# Questions and answers on an antibody Fv against a HEAT repeat protein

The target is a HEAT repeat domain-containing protein, known from a marine sediment metagenome. Every structure and binding effect described here is computed; none has been measured.

Target sequence: MAENKDVEGLIGVLIHNKNKHIVKRAIFALGEIKDKKAVEPLIEVGLKSGLITIRSAAIRALGDIGSNEAVKPLTMLMNDEKEKLNVREEISEVLGKIASEEVVTSLIAALG

Starting design, heavy (H:) and light (L:) chains: VH: EVQLQQSGAELVKAGASVKLSCPASGLTFNRYSYHWVKQRPEQGLEWIGRIHVADGDTKFDPKFQGKATITADTSSNTAYLQLSSLTSEDTAVYYCARSRGYIFDYWGQGTTLTVSS VL: DIQMTQSSSSFSVSLGDRVTITCKATEDIDDILAWYQQKPGSAPRLLISGASNLETGVPSRFSGSGSGKDYTLSITSLQTEDVATYYCQQDYTDTVTFGGGTKLEIK

Structure prediction before any mutation:
């Protein structure tokens, strides 16, 4: 489940599968693998899902991957007054996680 | 703005074939699925079929197998519907739509096809 | 294949009414159900996914409910812009079907 072909297969599940429980498991696995290939589909499909459980899973997976590409879409969703409060609170926590990891990465690069 | 800007109206003779286009702009095309939906005048929506762009896999409602072909071109980010052996029953508006799972989140404006005898 | 039945093809309605549109599936579809609004001359617009999840930009007077085989779209305090045809849709078996549509008409 952690190989490159497994990543593309999991992305396919996220985009095409109709079973919310299977989709949620795929999102969780994508967050565990941390392959940046999953960032765009997590944003376009996961964050835009009509199902709160899928949106929440996508937010967490994006936080686990830690890509700065997620910052703008997450910020837009956090500021959407029609989004559920608990989802917006999750986004705030995830944005903090991404910001903290960016600082650490920048310090490592500067010392290298 | 419309991200699925379908081709313009078509007038075609019975017995001929037609190919309708659905270029996607501002949308990620590869990896996604594109559907075609038929609507005859004053009638409901009929699903024709879909294509998974990444691997070219297609699926059709049985009523349209042999009538419809769906293709996609990743170089132009365009989905296509080809209809063969046209009859007056094929006169309709044809919509393309992108899906997320089971829902159609982006729809084209529709292409009106008129089949003349 | 799973068939979707909307029992009423049209309703005569007045502004301010509460309107309820029903949709019945031939099999349990596990809330894999969407509702669309279509105005004349326009493409359908997604309103509700997952049977009850209101999509972004859809007014709060719209709501969805139901489970299993039986689903409902409700509009409270009907507005002029809500006059349209409404379709339910499933894709549980990877073969999409729509309900026949329910048209709202002003008295």
């Amino acid at each position: 489940m952690a190989e490159n072909k497994d990543v593309e297969g999991l992305i396919g599940v996220l985009i095409h599968n109709k079973n919310k429980h299977i989709v949620k498991r795929a999102i969780f696995a994508l967050g565990e693998i941390k392959d940046k290939k999953a960032v765009e589909p997590l944003i376009e499909v996961g964050l835009k899902s009509g199902l709160i459980t899928i949106r929440s899973a996508a937010i967490r997976a994006l936080g686990d991957i830690g890509s700065n590409e997620a910052v703008k879409p997450l910020t837009m969703l956090m500021n959407d007054e029609k989004e559920k409060l608990n989802v917006r609170e999750e986004i705030s926590e995830v944005l903090g996680k991404i910001a903290s990891e960016e600082v650490v990465t920048s310090l490592i690069a500067a010392l290298g | 703005e419309v991200q699925l800007q379908q081709s313009g109206a078509e007038l075609v003779k019975a017995g001929a074939s037609v190919k309708l286009s659905c270029p996607a702009s501002g949308l990620t095309f590869n990896r996604y699925s594109y559907h075609w939906v038929k609507q005859r005048p004053e009638q409901g929506l009929e699903w024709i079929g879909r294509i998974h762009v990444a691997d070219g896999d297609t699926k059709f409602d049985p009523k349209f197998q042999g009538k419809a072909t769906i293709t996609a071109d990743t170089s132009s980010n365009t989905a296509y519907l080809q209809l063969s052996s046209l009859t007056s029953e094929d006169t309709a508006v044809y919509y393309c739509a992108r899906s997320r799972g089971y829902i159609f989140d982006y729809w084209g404006q529709g292409t009106t096809l008129t089949v003349s005898s | 294949d799973i068939q979707m039945t909307q029992s009423s093809s049209s309703f005569s309605v007045s502004l301010g009414d509460r309107v309820t549109i029903t949709c019945k599936a031939t099999e349990d579809i596990d809330d894999i159900l969407a509702w669309y609004q279509q105005k004349p001359g326009s493409a359908p617009r997604l309103l509700i996914s997952g049977a009850s999840n209101l999509e972004t930009g859809v007014p709060s007077r719209f709501s969805g409910s139901g489970s299993g085989k039986d689903y409902t779209l409700s509009i409270t305090s009907l507005q002029t812009e809500d006059v349209a045809t409404y379709y339910c849709q499933q894709d549980y078996t990877d073969t999409v079907t729509f309900g026949g549509g329910t048209k709202l008409e002003i008295k």

Numbering runs sequentially along each chain. The binder is an antibody Fv, and it sits on target helices and the loops beside them. In the heavy chain's first loop, H:R31 forms a salt bridge with target E8 and packs on I11 and I15, while H:Y32 packs on I15, E44 and V45 and hydrogen-bonds to E40. In the third loop, H:R98 pairs with E44 and H:R100 lies on V45 and K48. The light chain covers target G50 with L:N53 and meets K18 with two acids, L:D91 and L:D94. This is the first reference; each design below changes the reference of its moment.

## H:L27I + H:S33K + H:R100N

Problem: Two replacements fall in the first heavy loop, where H:L27 lightly touches target E44 and H:S33 lightly touches H16. The third removes H:R100, which packs on V45 and K48 and hydrogen-bonds to K48's backbone. What's the predicted binding verdict?

Solution: Unfavorable: weaker predicted binding, so the reference stays. The model settles on no reliable placement, leaving the new contacts unreadable. Losing arginine's long, charged side chain may contribute, but three changes came together.

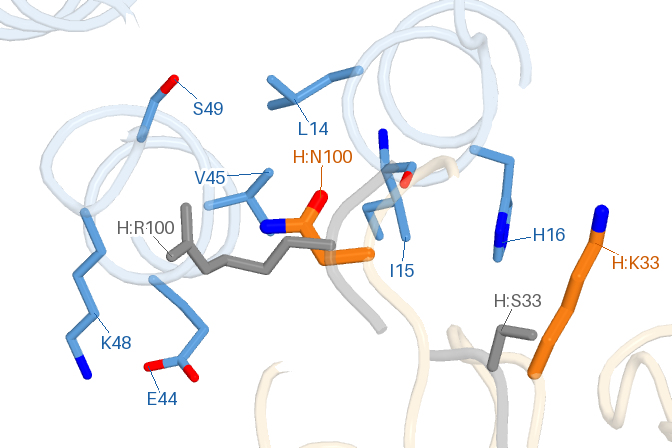
Close-up of H:R100N and H:S33K near target I15, E44 and K48, with the old side chain gray, the new one orange and the target's residues blue. Each close-up shows one of several predicted models, with close polar atoms joined by dashes; a bond that most other predictions lack is treated as absent in the text.

## H:R31G + L:G50W + L:D91P

Problem: H:R31 holds target E8 by a salt bridge, packs on I11 and I15, and hydrogen-bonds to H16 through its backbone. L:G50 grazes L51, and L:D91 forms a salt bridge with K18. Is predicted binding lower or higher after all three replacements?

Solution: Much lower, by prediction; the reference is kept. No dependable pose emerges. Glycine and proline both lack the charge of the residues they replace, which probably hurts, though the share of each change is unknown.

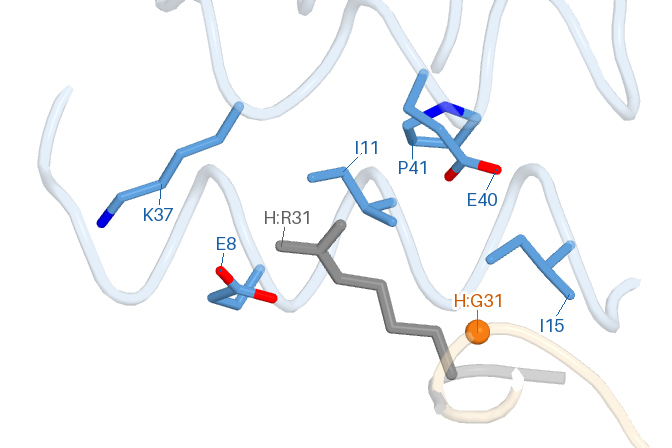
Close-up of H:R31G, laid onto the earlier design's pose, with target E8, I11, I15 and E40.

## L:N53L

Problem: L:N53, in the second light loop, packs on target G50. We are deciding which designs to keep, so should this single replacement be expected to bind worse than the reference?

Solution: Yes, far worse than the reference, which remains in place. The prediction gives no trustworthy placement for the leucine. A likely reason is the exchange of a polar side chain for a greasy one.

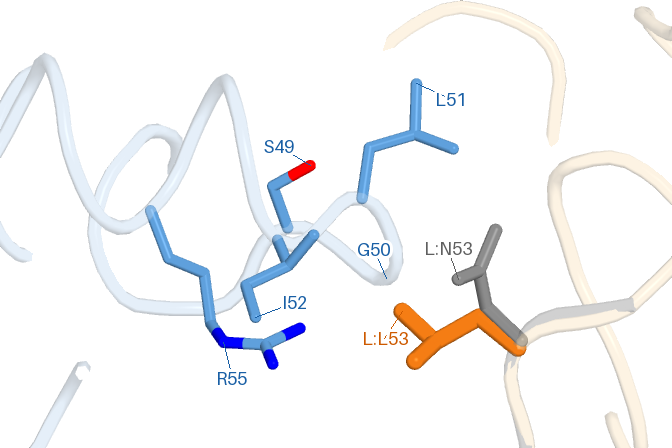
Close-up of L:N53L, laid onto the earlier design's pose, with target G50, L51 and R55.

## H:R98K + L:N53M + L:E55Q

Problem: H:R98 packs on target E44 and forms a salt bridge with it. L:N53 rests on G50, and L:E55 has no steady target contact. How do these replacements together affect predicted recognition of the target?

Solution: Recognition suffers badly in the prediction, and the reference is unchanged. The interface is not confidently modelled. Methionine, like leucine, replaces a polar side chain at L:53 with a nonpolar one, a plausible but unisolated cause.

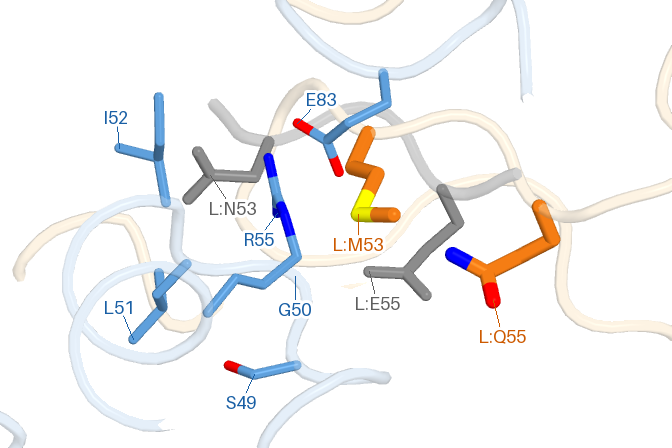
Close-up of L:N53M and L:E55Q with target G50, L51, R55 and E83.

## H:T28N + H:R31L + H:H52D

Problem: H:T28 hydrogen-bonds to target E40. H:R31 has its salt bridge to E8, its packing on I11 and I15 and its backbone bond to H16. H:H52, in the second heavy loop, packs on H16. Any predicted binding penalty from changing all three?

Solution: Yes, a penalty is predicted, and the reference holds. Here the contacts can be read. H:N28 keeps the bond to E40, and H:L31 keeps I11 and the backbone bond to H16 but loses E8 and I15. H:D52 only grazes H16. The missing charge at H:31 probably matters, though the design does not isolate it.

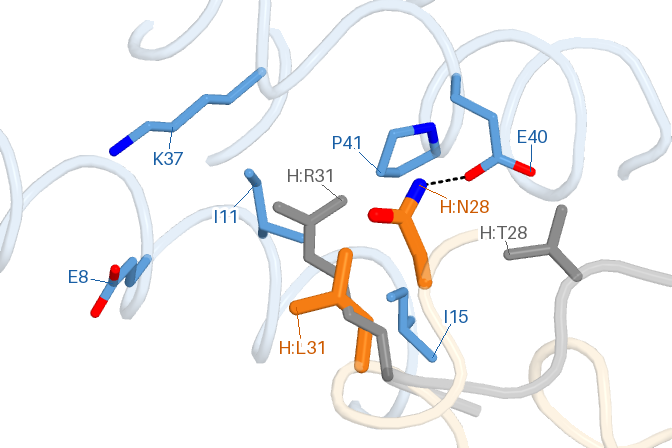
Close-up of H:R31L and H:T28N with target E8, I11, I15 and E40.

## H:T28H + H:R100N + L:N53V

Problem: The residues replaced are H:T28, bonded to target E40; H:R100, lying on V45 and K48; and L:N53, packed on G50. Does this design retain less predicted affinity than the reference?

Solution: Yes, it is predicted to retain far less, and the reference stands. Its contacts cannot be read with confidence. Valine makes L:53 nonpolar and asparagine removes the charge at H:100; either could contribute.

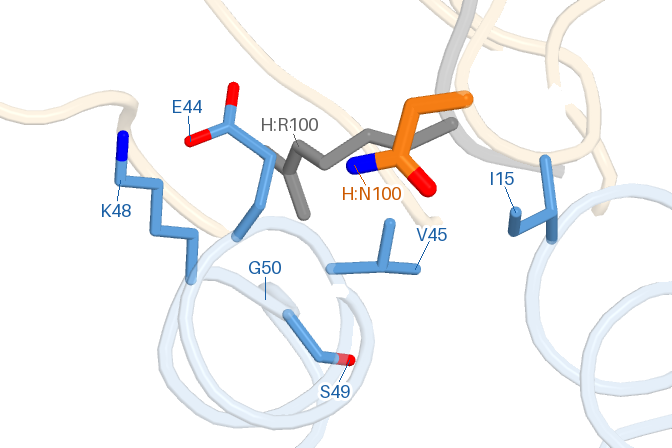
Close-up of H:R100N with target I15, E44, V45 and K48.

## H:Y32D + H:R98K + L:D94A

Problem: H:Y32 packs on target I15, E44 and V45 and hydrogen-bonds to E40. H:R98 pairs with E44, and L:D94 pairs with K18. What's the predicted verdict on replacing all three?

Solution: Unfavorable: much weaker predicted binding, with no change of reference. The model cannot place the interface firmly. Aspartate puts a negative charge near E40 and E44, a likely source of repulsion, but the other changes may share the blame.

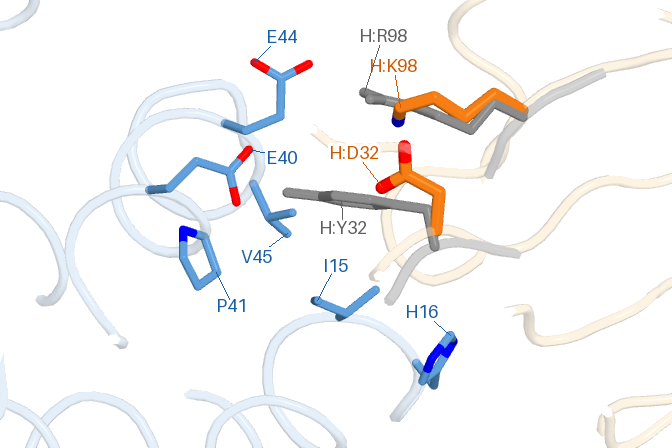
Close-up of H:Y32D and H:R98K, laid onto the earlier design's pose, with target I15, E40, E44 and V45.

## H:R31Y + L:D94I

Problem: H:R31 pairs with target E8 and packs on I11 and I15, while L:D94 pairs with K18 from the third light loop. Is predicted binding higher or lower once both are replaced?

Solution: Much lower, the model predicts, so the reference carries on. No new contacts can be trusted. Both replacements discard a charge that faced an opposite charge on the target, which is the probable problem.

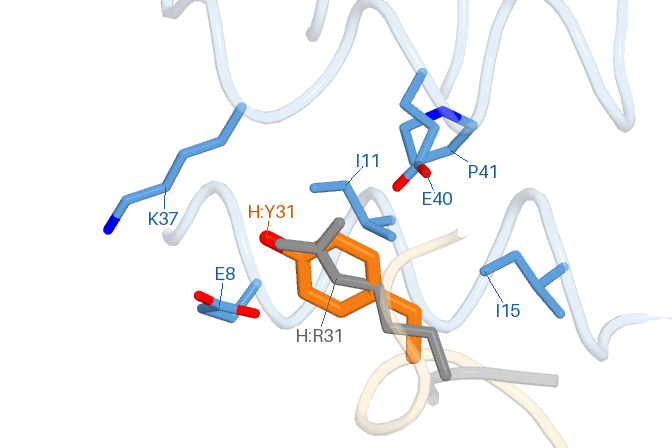
Close-up of H:R31Y with target E8, I11, I15 and E40.

## H:R100Q

Problem: H:R100 packs on target V45 and K48, and its side chain hydrogen-bonds to K48's backbone. Glutamine is polar but uncharged. Should this design be expected to bind worse than the reference?

Solution: Yes, worse than the reference by prediction, and the reference is retained. The pose is too uncertain to show what glutamine touches. With only one change made, the loss belongs to this position; glutamine's shorter, neutral side chain is a likely reason.

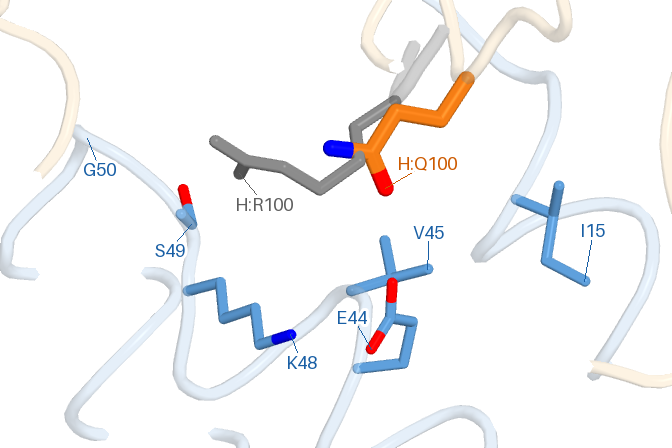
Close-up of H:R100Q with target E44, V45 and K48.

## H:R100Y + L:E55N

Problem: This time H:R100 gives way to an aromatic residue, and L:E55, which has no steady target contact, becomes asparagine. What happens to predicted recognition?

Solution: Recognition suffers in the prediction, and the reference stays put. The model again offers no firm placement. Tyrosine brings bulk but not arginine's charge, which may explain the loss, although L:E55N was changed alongside it.

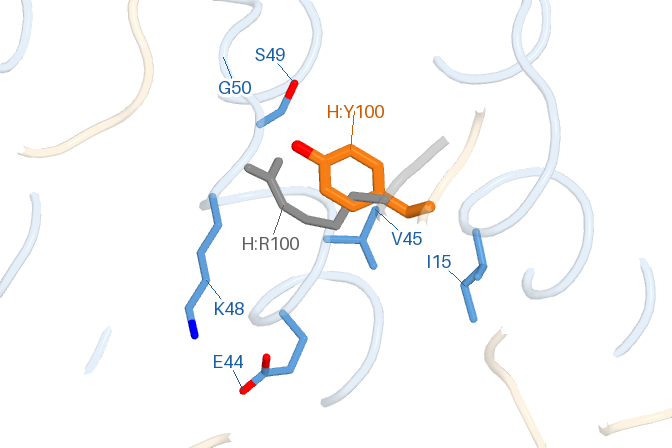
Close-up of H:R100Y with target E44, V45 and K48.

## H:R31K

Problem: Lysine keeps the positive charge of H:R31, the residue that pairs with target E8, packs on I11 and I15, and bonds to H16 through its backbone. Any predicted binding penalty from this lone replacement?

Solution: Yes, a penalty is predicted, and the reference is not replaced. The new contacts are unclear. Charge alone therefore seems insufficient here; arginine's larger charged group probably serves this mixed acidic and greasy patch better.

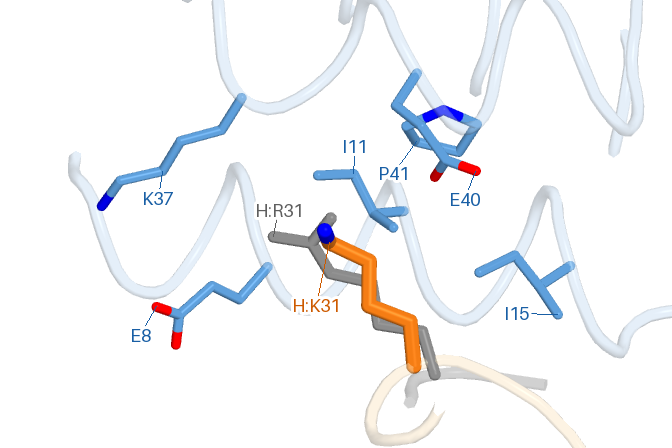
Close-up of H:R31K with target E8, I11, I15 and E40.

## H:Y32R

Problem: H:Y32 packs on target I15, E44 and V45 and hydrogen-bonds to E40. Arginine would offer a positive charge to those acids. Does the design retain less predicted affinity than the reference?

Solution: Yes, far less is predicted, and the reference is untouched. No reliable pose shows where the arginine goes. Even with acids nearby, the lost aromatic ring appears to cost more than the charge returns.

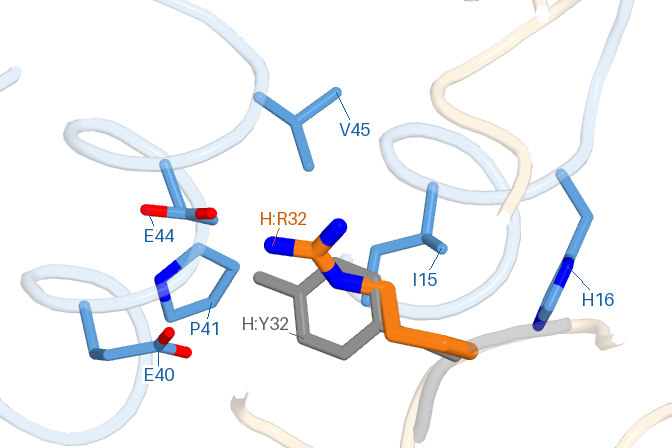
Close-up of H:Y32R, laid onto the earlier design's pose, with target I15, E40, E44 and V45.

## H:Y102F

Problem: H:Y102, in the third heavy loop, only grazes target K18. Phenylalanine is the same ring without the hydroxyl. What's the predicted verdict?

Solution: Favorable: much stronger predicted binding. This design becomes the reference, so H:F102 is carried forward. The new ring packs on target L51, while the backbone bond between H:G101 and I15 disappears. A less polar ring probably suits leucine better, and that appears to outweigh the lost bond.

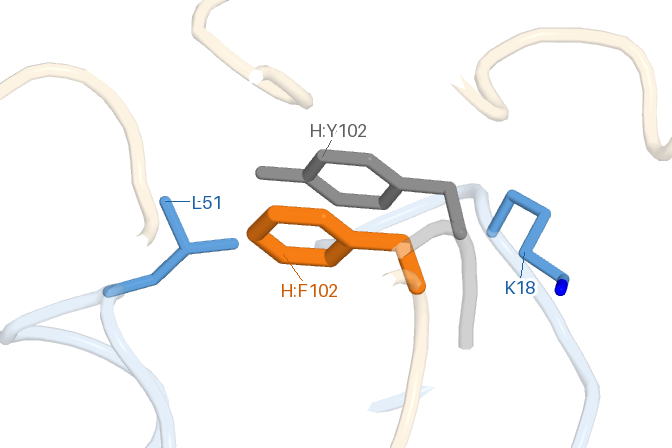
Close-up of H:Y102F with target K18 and L51.

## H:A54K

Problem: H:A54, in the second heavy loop, has no steady contact with the target. Is predicted binding higher or lower when it becomes lysine?

Solution: Lower, by prediction; the reference with H:F102 remains. H:K54 only brushes target N79, and the whole binder is modelled in a different pose. One faint contact offers little in return, but why the pose shifts is not clear.

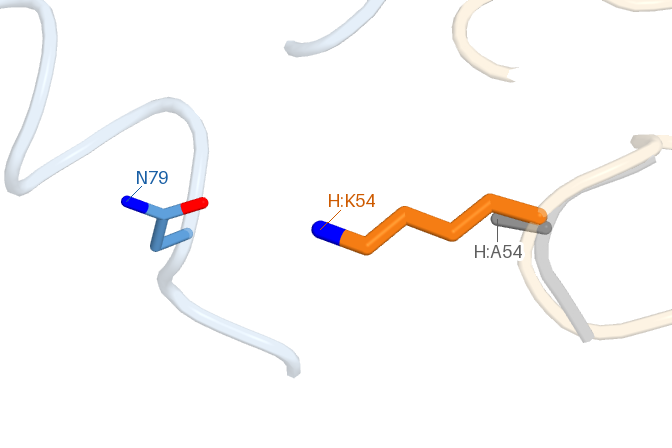
Close-up of H:A54K with target N79, the old binder laid onto the new pose.

## H:D55N + L:N53T + L:Y92K

Problem: In the current reference, L:N53 packs on target G50 and also hydrogen-bonds to R55. L:Y92 grazes K18, and H:D55 has no steady contact. Should this combination be expected to bind worse than the reference?

Solution: Yes, worse by prediction, so none of the three is kept. Yet L:T53 holds both old contacts and adds a bond to G50's backbone, and H:S33 gains one to H16. The contacts do not explain the loss. L:K92 does place a positive charge beside K18, which is one possible cause.

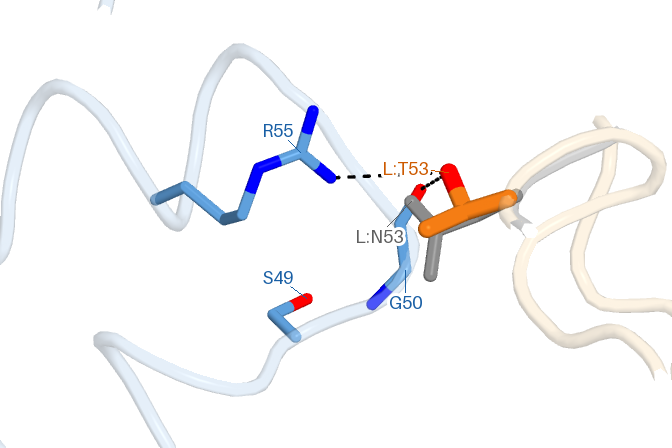
Close-up of L:N53T with target S49, G50 and R55.

## H:H52I + H:S99D + L:N53T

Problem: H:H52 packs on target H16, H:S99 has no steady contact, and L:N53 touches G50 and R55. How does replacing all three affect predicted recognition?

Solution: Recognition improves in the prediction, and all three join H:F102 in the new reference. H:I52 still packs on H16, H:D99 forms a salt bridge with K18, and L:T53 adds its bond to G50's backbone. H:F102 now also packs on K18 and K20, and L:I32 on L51. Against this, H:R31 loses I15 and H:Y32 loses its bond to E40. The added opposite charge near K18 probably helps, but no single change can take the credit.

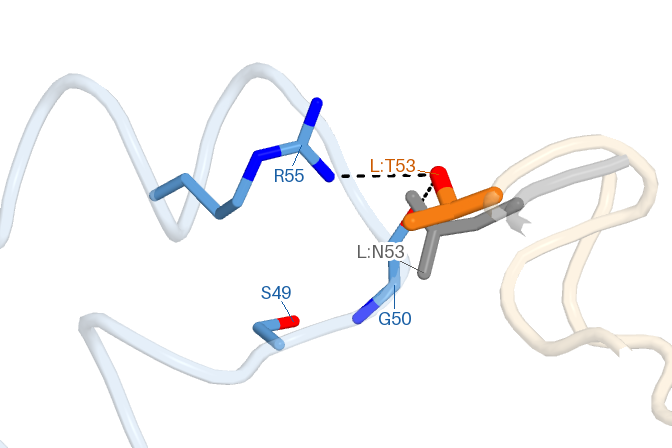
Close-up of L:N53T with target S49, G50 and R55.

## H:F104L + H:D105A

Problem: Both residues sit in the third heavy loop. H:F104 has no steady target contact, while H:D105 places a negative charge close to target E44. Any predicted binding penalty from replacing the pair?

Solution: None; a bonus is predicted, and both changes enter the reference. Neither new side chain touches the target steadily, but H:Y32 regains its bond to E40 and its packing on E44, and H:Y106 bonds to E44. The salt bridge from H:D99 to K18 is lost. Relief of repulsion at E44 is the likely reason, though H:F104L was not tested apart.

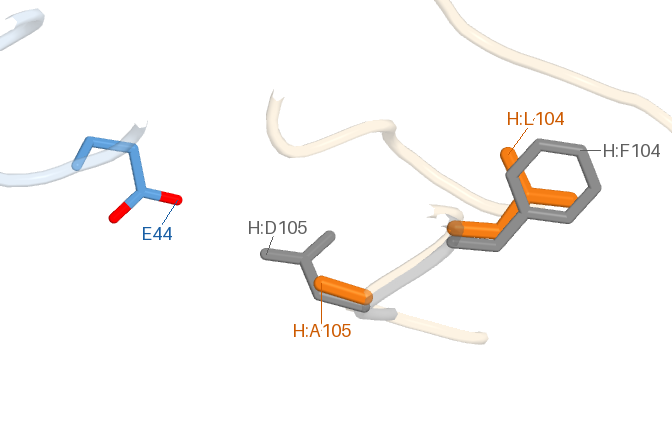
Close-up of H:D105A and H:F104L with target E44.

## H:Y32N

Problem: In this reference, H:Y32 packs on target I15 and E44 and hydrogen-bonds to E40. Asparagine is polar but small. Does the design retain less predicted affinity?

Solution: Yes, it is predicted to retain far less, and the reference keeps its tyrosine. H:N32 merely skims I15 and H16. The small side chain probably cannot replace the broad aromatic surface.

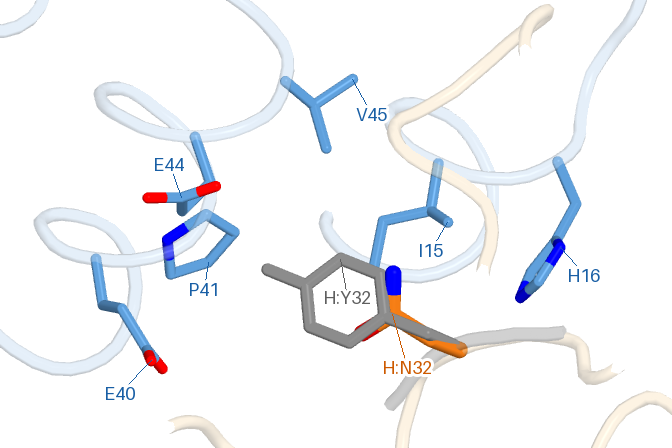
Close-up of H:Y32N with target I15, H16, E40 and E44.

## The final design

The best design overall is the last reference: the starting Fv with H:H52I, H:S99D, H:Y102F, H:F104L, H:D105A and L:N53T. It is predicted to bind far better than the start, with a confidently modelled interface.

Final design: VH: EVQLQQSGAELVKAGASVKLSCPASGLTFNRYSYHWVKQRPEQGLEWIGRIIVADGDTKFDPKFQGKATITADTSSNTAYLQLSSLTSEDTAVYYCARDRGFILAYWGQGTTLTVSS VL: DIQMTQSSSSFSVSLGDRVTITCKATEDIDDILAWYQQKPGSAPRLLISGASTLETGVPSRFSGSGSGKDYTLSITSLQTEDVATYYCQQDYTDTVTFGGGTKLEIK

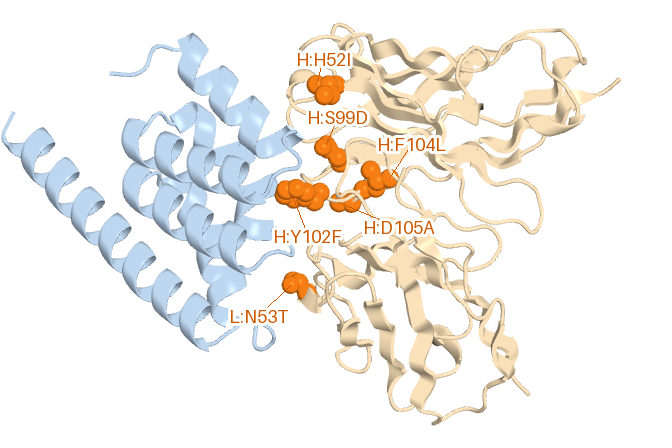
The whole final complex, with the target pale blue, the binder pale orange and the side chains that differ from the start shown as orange spheres.

## What this target wants from a binder

The predictions favor an aromatic residue at H:32, against target I15, E40 and E44. Arginine and asparagine each fail there alone, and aspartate fails in company. They also favor arginine at H:31, facing E8 and I11: even lysine is predicted to be worse, and glycine, leucine and tyrosine appear only in losing combinations. At H:100, beside E44 and K48, arginine is again preferred. Glutamine loses alone, while asparagine and tyrosine lose alongside other changes.

Phenylalanine at H:102 is the clearest single gain, giving target L51 a nonpolar ring. At L:53, near G50 and R55, a small polar residue looks best. Leucine fails alone, and methionine and valine fail in combinations; threonine makes good contacts but appears in one losing design and one winning one, so its own value is unsettled.

Charge should complement the target. Acids suit the lysines at K18 and K20, where L:D91 and L:D30 form salt bridges in the final model, and arginine at H:98 suits E44. Negative charge near E44 is best avoided, although the evidence comes only from combined changes. Isoleucine at H:52 is compatible with packing on H16, but its separate effect is unknown.